Tuning a minibinder against a UspA domain

The target was a UspA domain-containing protein from the bacterial candidate division NC10, and the starting design was a 75-residue minibinder. Nothing here was measured: every structure is a prediction, and every effect on binding was judged by computation.

Target sequence: MDQSKRILVAVDDSEASSRAVTYVATMIGRRSGFRVRLVHVLPSVPPALLECGGSENPEQEERREAAEHAAQTRWLDQAENAARPVLARAKWILRKAGMPISGVETQLCTSTSGEEVVREILETARASRCGTVVVGRESLPGLKGLFQHHVGDELIKRGQGITVWVVE

Starting design: MKKRLYLVPVSPDEFVLLEVEYTKDEDGEETVKVSKLQRFTDDSLKNYSEEQRERIRKKVSKDGEELVAEFKANQ

Co-folded model of the target and the binder:
Amino acid sequence: MDQSKRILVAVDDSEASSRAVTYVATMIGRRSGFRVRLVHVLPSVPPALLECGGSENPEQEERREAAEHAAQTRWLDQAENAARPVLARAKWILRKAGMPISGVETQLCTSTSGEEVVREILETARASRCGTVVVGRESLPGLKGLFQHHVGDELIKRGQGITVWVVE
Amino acid sequence: MKKRLYLVPVSPDEFVLLEVEYTKDEDGEETVKVSKLQRFTDDSLKNYSEEQRERIRKKVSKDGEELVAEFKANQ
Repeated sequence: MDQSKRILVAVDDSEASSRAVTYVATMIGRRSGFRVRLVHVLPSVPPALLECGGSENPEQEERREAAEHAAQTRWLDQAENAARPVLARAKWILRKAGMPISGVETQLCTSTSGEEVVREILETARASRCGTVVVGRESLPGLKGLFQHHVGDELIKRGQGITVWVVE
Repeated sequence: MKKRLYLVPVSPDEFVLLEVEYTKDEDGEETVKVSKLQRFTDDSLKNYSEEQRERIRKKVSKDGEELVAEFKANQ
């Protein structure tokens, strides 16, 4: 499979993201052999969900564990419910342009900083053999302060061997 | 449906954050879906205190034990 036919598109709920997906859909058209991986970056995982508190009391430990599990489920449900329409819209744009559903995959990721967002995107692209990464041009303040600069600029600086499309 | 966050070591200095989703079908058969959300490196933790880092290491160890127990319970 030619890596140039494997495209990763990083998406959020912005209009810039929808334009990026639309651009990909237009460039591919009805051509066969293309695969698109839609990657959505979830909000940062709250630090409390990444830490384990200790307790010497077995009963307190059991209650703490149950509360931790409930908090994990609640956070994941909320984040993924918010992500669902973003991914559905992107898939709909691609499908409208004639791309088969089997050619579109979705993936969620998180990060602790804007710098890590770029790293996660590039690692995902390499692991999925995507030769092209696509993002919208606009700043992404919706990443809740994780990344205040243009992701596209960082992808270009760090994306050795990957073609980057920054869509206006 | 149950959703869990696990920290799993992949090398001495790195671990990955996994989402594990447990779903039962109508026959009672449990389906497990595993998704990688993030890879943590030393740089990922650079702003964490040593106390926070120690609590994260405890979670990595505890998560490993919990994952093994969950998979054995479903065999």

In the starting model, the binder's first strand lay against a target helix carrying Q72, T73, L76, D77 and E80. Its third strand made a backbone hydrogen bond with the target's T110 and reached a charged helix bearing E116, R119, E120 and E123. Its second helix covered the target stretch from L49 to C52 and continued toward E65 and H69. Each mutant below carried swaps in the binder and was compared with the current lead, initially this design.

1. K36P/D43E. The binder's K36 formed salt bridges with the target's E120 and E123, while D43 sat near the like-charged E115. Weaker binding was computed for this mutant. P36 only grazed the target's Q107 and L108, E43 hardly reached E116, and the binder's L37 stopped packing against T110. Proline has neither a charge nor a backbone NH, so it may have both removed the attraction and distorted the strand, though the swaps were not tested separately.

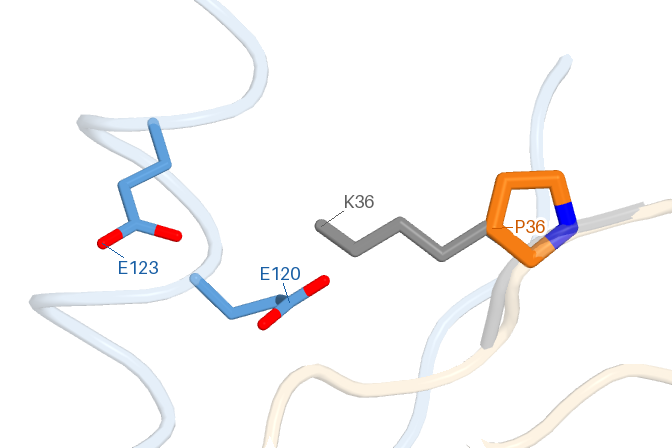
K36P near the target's E120 and E123, with the old side chain in gray, the new one in orange and target residues in blue. Only one of the repeated predictions is pictured each time, with dashes for its possible hydrogen bonds; a bond that most other predictions lack is treated as absent in the text.

2. K3N/Q38N. The binder's K3 lay against the target's L76 and paired with D77 and E80. Q38 hydrogen-bonded to the target's T110, S111 and E116. After these swaps, the prediction was a large loss of affinity relative to the current lead. No reliable bound arrangement emerged, leaving no new contacts to inspect. Asparagine is shorter than either original residue and may have fallen short at two separate patches at once.

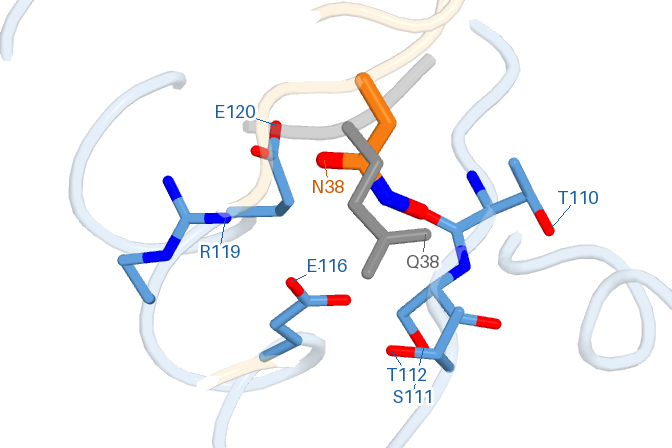
Q38N with the target's T110, S111, T112, E116, R119 and E120.

3. I56L/E66L. In the binder's second helix, I56 brushed the target's L50 and E51, and E66 hydrogen-bonded to H69. Against the current lead, this mutant was predicted to bind far more weakly. The model could not place it with confidence. Leucine cannot make the glutamate's hydrogen bond, and its branching differs from isoleucine's, which might have disturbed the helix's packing. Either could have contributed.

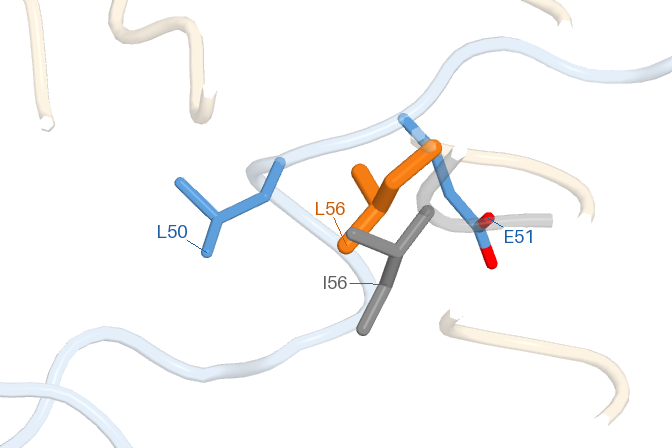
I56L beside the target's L50 and E51.

4. E19R/R53Q. The binder's E19 rested on the target's L76, close to the like-charged E80, while R53 had no consistent target contact. The computed result was tighter binding, and this mutant became the current lead. R19 kept the contact with L76, packed against E80 and formed a salt bridge with it. Q53 stayed out of contact. Turning repulsion into attraction is the likeliest explanation, although R53Q came along too and cannot be discounted.

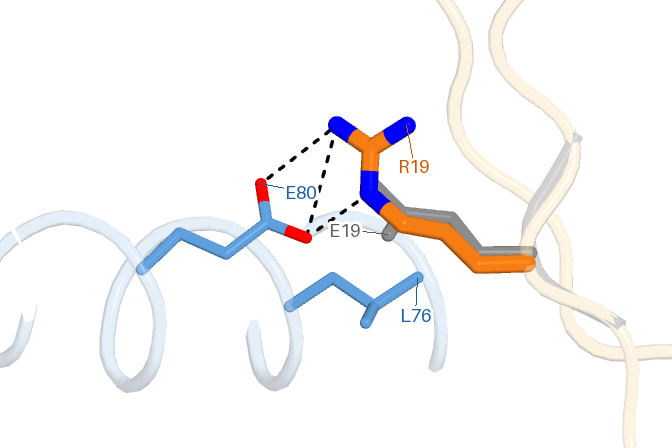
E19R with the target's L76 and E80.

5. K2E/E14D. The binder's K2 only skimmed the target's T73, and E14 made no lasting contact. With these swaps, the binder was predicted to gain affinity over the current lead, so both were carried forward along with E19R/R53Q. Neither new side chain gained a partner. Nearby, the binder's K3 acquired a backbone-to-backbone hydrogen bond with T73, while R4 lost its bond to that residue. The strand may have settled differently, but the contacts do not clearly explain the gain.

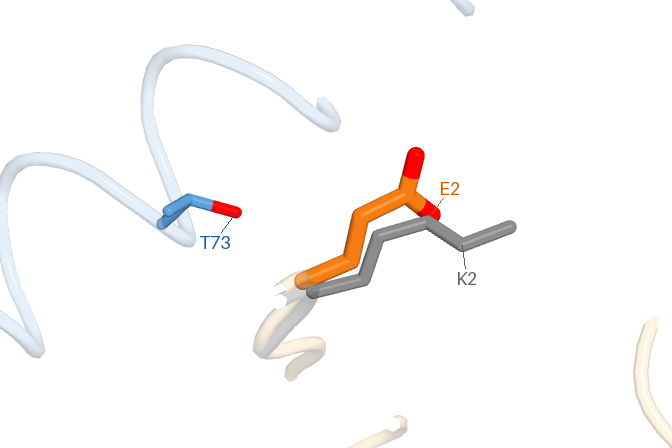
K2E next to the target's T73.

6. D43E/N47K. In the binder's first helix, D43 now just reached the target's E116, and N47 lay against T112. This mutant and the current lead were predicted to bind about equally, so the lead stayed. E43 and K47 made the same contacts as the residues they replaced. Both positions seemed to tolerate a longer polar side chain, which also pointed toward the proline as the problem in mutant 1.

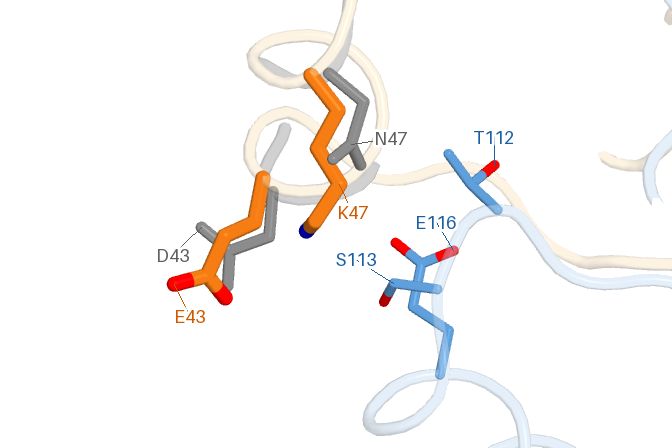
N47K and D43E with the target's T112, S113 and E116.

7. D43E/E70I. The binder's D43 had only its marginal contact with the target's E116, and E70 had no regular partner. Binding was computed to be essentially unaltered, and the swaps were set aside. E43 remained marginal and I70 found nothing to pack against. The binder's K62 lost its salt bridge with the target's E61 at no evident cost. A hydrophobic side chain presumably adds little when it has no target surface to cover.

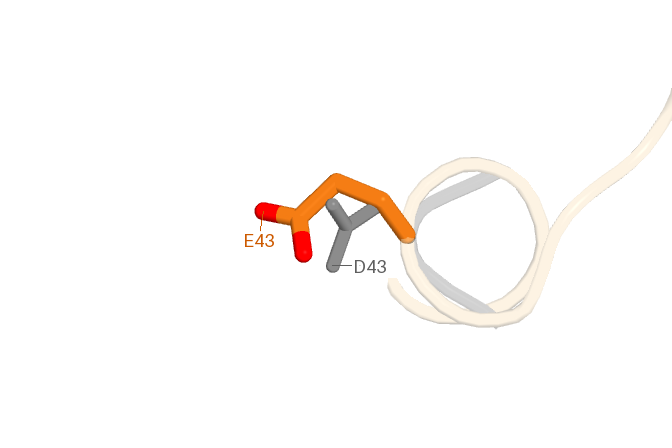
D43E, with no target residue near enough to be drawn.

8. V16Q/I56M. The binder's V16 had no steady contact with the target, whereas I56 packed against L50 in the current lead. After these swaps, predicted affinity was roughly on a par with the lead, which was kept. Q16 made no consistent contact, and the flexible M56 still covered the target's L50, now joined by the binder's Y48. K36 lost its salt bridges with the target's E120 and E123, suggesting that these were dispensable or that the added packing made up for them.

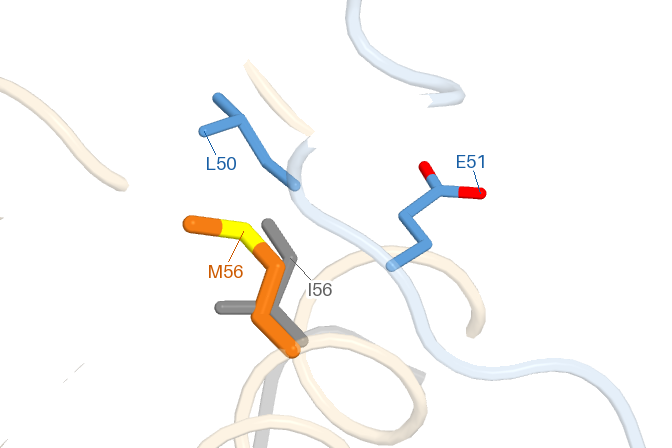
I56M beside the target's L50 and E51.

9. K3R/F40I. The binder's K3 bonded to the target's T73 through its backbone, packed on L76 and D77, and formed salt bridges with D77 and E80. F40 leaned on the target's L50. Of mutant and current lead, the mutant was the weaker predicted binder. R3 kept the salt bridges but lost the packing on D77 and the backbone-to-backbone bond with T73. I40 no longer held L50. The smaller side chain probably lacked phenylalanine's reach, though arginine's altered fit may also have counted.

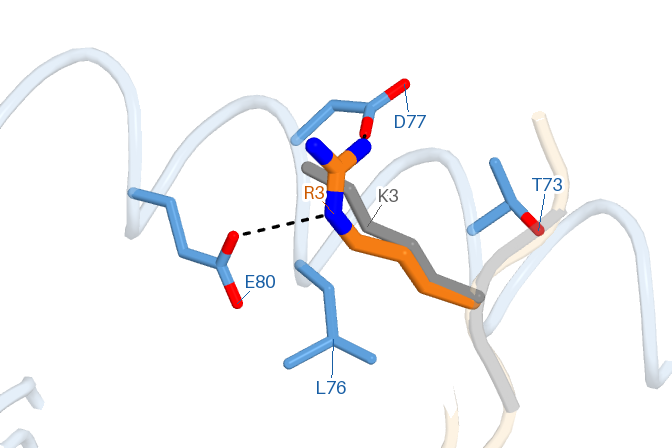
K3R with the target's T73, L76, D77 and E80.

10. K3N/E66L. The binder's K3 paired with the target's acidic D77 and E80, and E66 hydrogen-bonded to H69. The calculation gave weaker binding than for the current lead. N3 still touched T73 and L76 but offered only a hydrogen bond to D77 in place of the salt bridges, and L66 lost touch with the target. Both losses plausibly mattered. Because this complex could still be modelled, Q38N and I56L became more suspect in mutants 2 and 3, though those were built on the starting design.

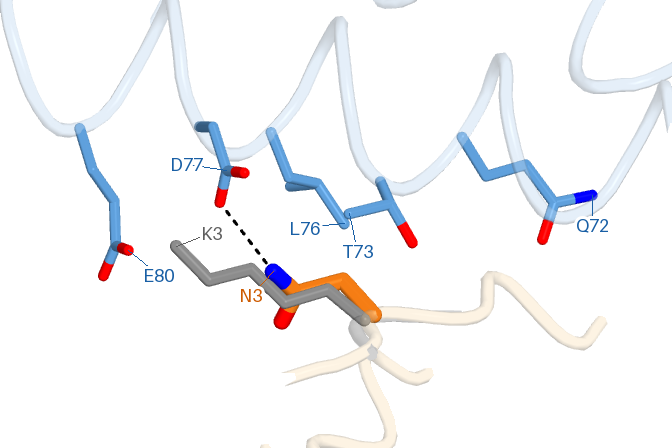
K3N with the target's Q72, T73, L76, D77 and E80.

11. K3I/Q52F. The binder's K3 spanned the target's L76 and the acidic pair beyond it, while Q52 packed against E51 and hydrogen-bonded to it. These swaps brought a large predicted drop in affinity from the current lead. I3 retained T73 and L76 but let go of D77 and E80. F52 spread over the target's P47, L50 and E51 without the hydrogen bond. The binder's L5 also came off L49, and R19 off L76. The new hydrophobic contacts apparently could not repay these losses.

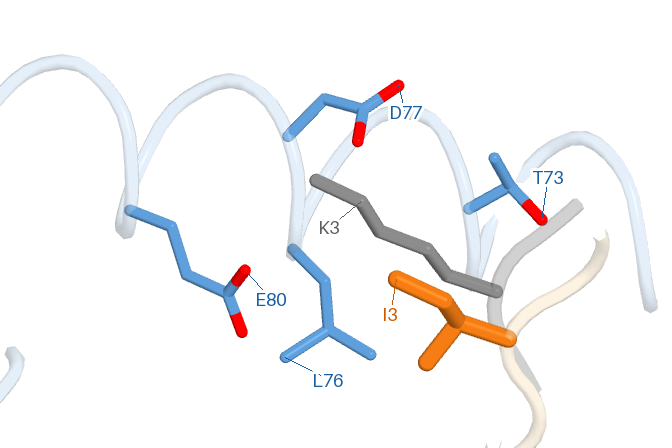
K3I with the target's T73, L76, D77 and E80.

12. F40E/I56L. The binder's F40 and I56 both packed against the target's L50. Compared with the current lead, the mutant was expected to bind much more weakly. It yielded no trustworthy complex. A charged glutamate is a poor partner for leucine and may also have been repelled by the target's nearby E115. However, I56L had now twice appeared in mutants that could not be placed, so F40E cannot take all the blame.

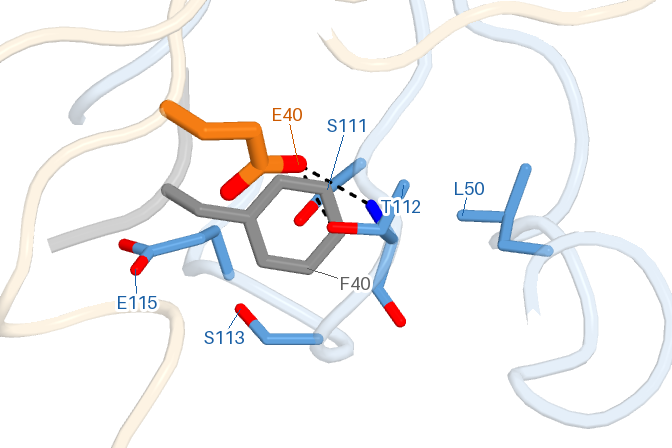
F40E with the target's L50, S111, T112, S113 and E115.

13. R4Y/L37K. The binder's R4 lay against the target's H69. L37 packed on L108 and T110 and shared a backbone hydrogen bond with T110. Far weaker binding was computed for this pair. The predictions settled on no convincing binding mode. Putting a charge against the hydrophobic L108 could have unseated the third strand, although the tyrosine's share of the loss is unknown.

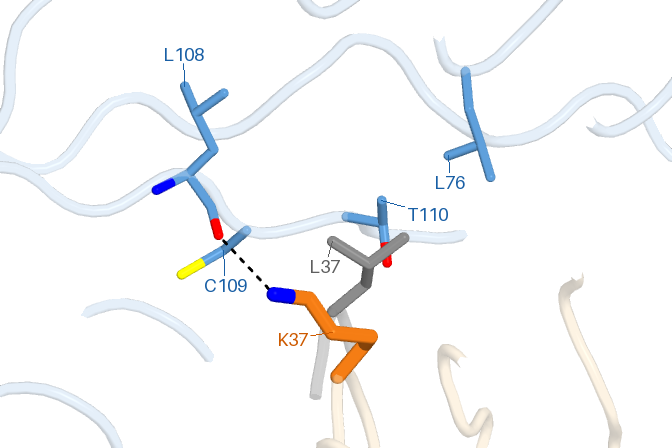
L37K with the target's L76, L108, C109 and T110.

14. K3M/Y48W. The binder's K3 combined packing on the target's L76 and D77 with salt bridges to D77 and E80. Y48, in a loop, touched the target's P47 and T112. After these swaps, modelled affinity fell far below that of the current lead. M3 preserved the packing but had no charge for the salt bridges, and W48 kept only P47. As in mutant 11, the binder's L5 left L49 and R19 left L76. That recurrence suggests a nonpolar residue at position 3 loosens this region, though the bulky tryptophan may have contributed.

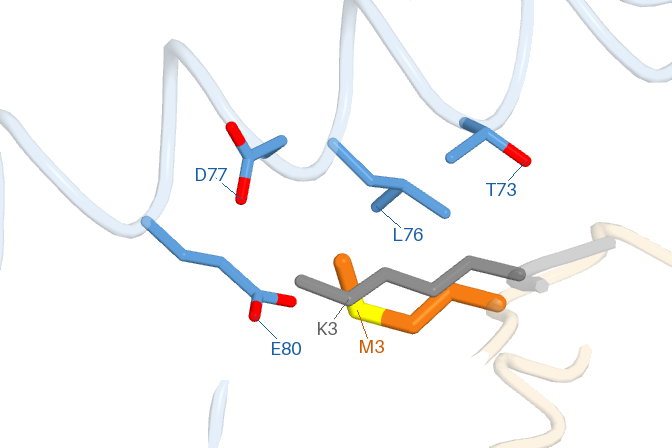
K3M with the target's T73, L76, D77 and E80.

15. Q38R/I56M. In the current lead, Q38 hydrogen-bonded to the target's T110 and T112 and packed against S111 and E120, while I56 rested on L50. The mutant was predicted to bind less tightly than the lead. R38 gained a salt bridge with E116 but gave up both threonine hydrogen bonds. M56 stayed on L50, yet the binder's F40 lost that contact and R39 lost its salt bridge with E123. Since I56M had been tolerated in mutant 8, the likelier cause was arginine being too long for this site.

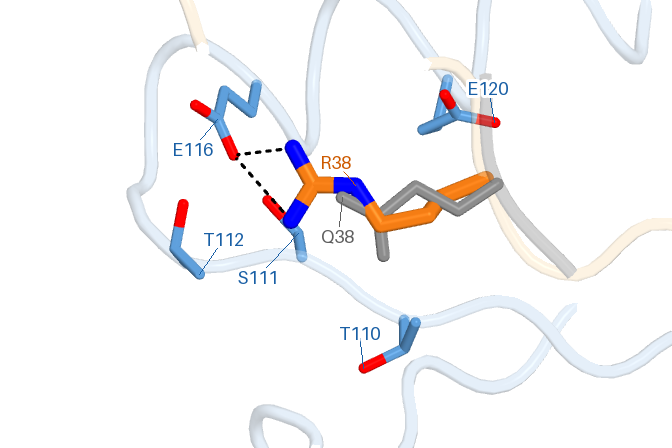
Q38R with the target's T110, S111, T112, E116 and E120.

The best design overall was mutant 5, which differed from the start by K2E/E14D/E19R/R53Q. Its interface was modelled with confidence, and it was predicted to bind more tightly than the starting design.

Final design: MEKRLYLVPVSPDDFVLLRVEYTKDEDGEETVKVSKLQRFTDDSLKNYSEEQQERIRKKVSKDGEELVAEFKANQ

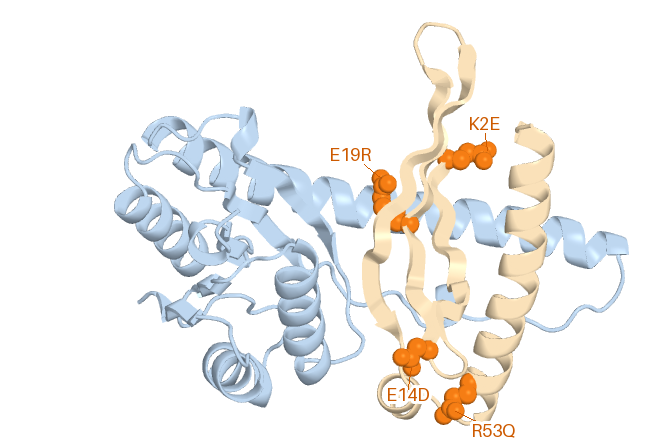
The whole final complex, with the target in pale blue, the binder in pale orange and side chains that differ from the start as orange spheres.

What did this target want from a binder? With the caveat that swaps always came in pairs, the predictions favored long, positively charged side chains over the target's L76, D77 and E80: lysine at binder position 3 and arginine at 19. Every mutant that replaced K3 fared worse, even the one with arginine. Along the third strand, they favored leucine at 37 against the target's L108, and glutamine at 38, sized to hydrogen-bond with T110 and T112. Around the target's L50 they favored hydrophobic cover, with phenylalanine at binder position 40 and isoleucine or methionine at 56. The binder's Y48, Q52 and E66 also looked worth keeping, on less direct evidence, while positions 16, 43, 47 and 70 accepted the swaps tried.

The predictions argued against proline at binder position 36, charge at 37 or 40, leucine at 56, an acid facing the target's E80, and trading polar contacts for hydrophobic bulk.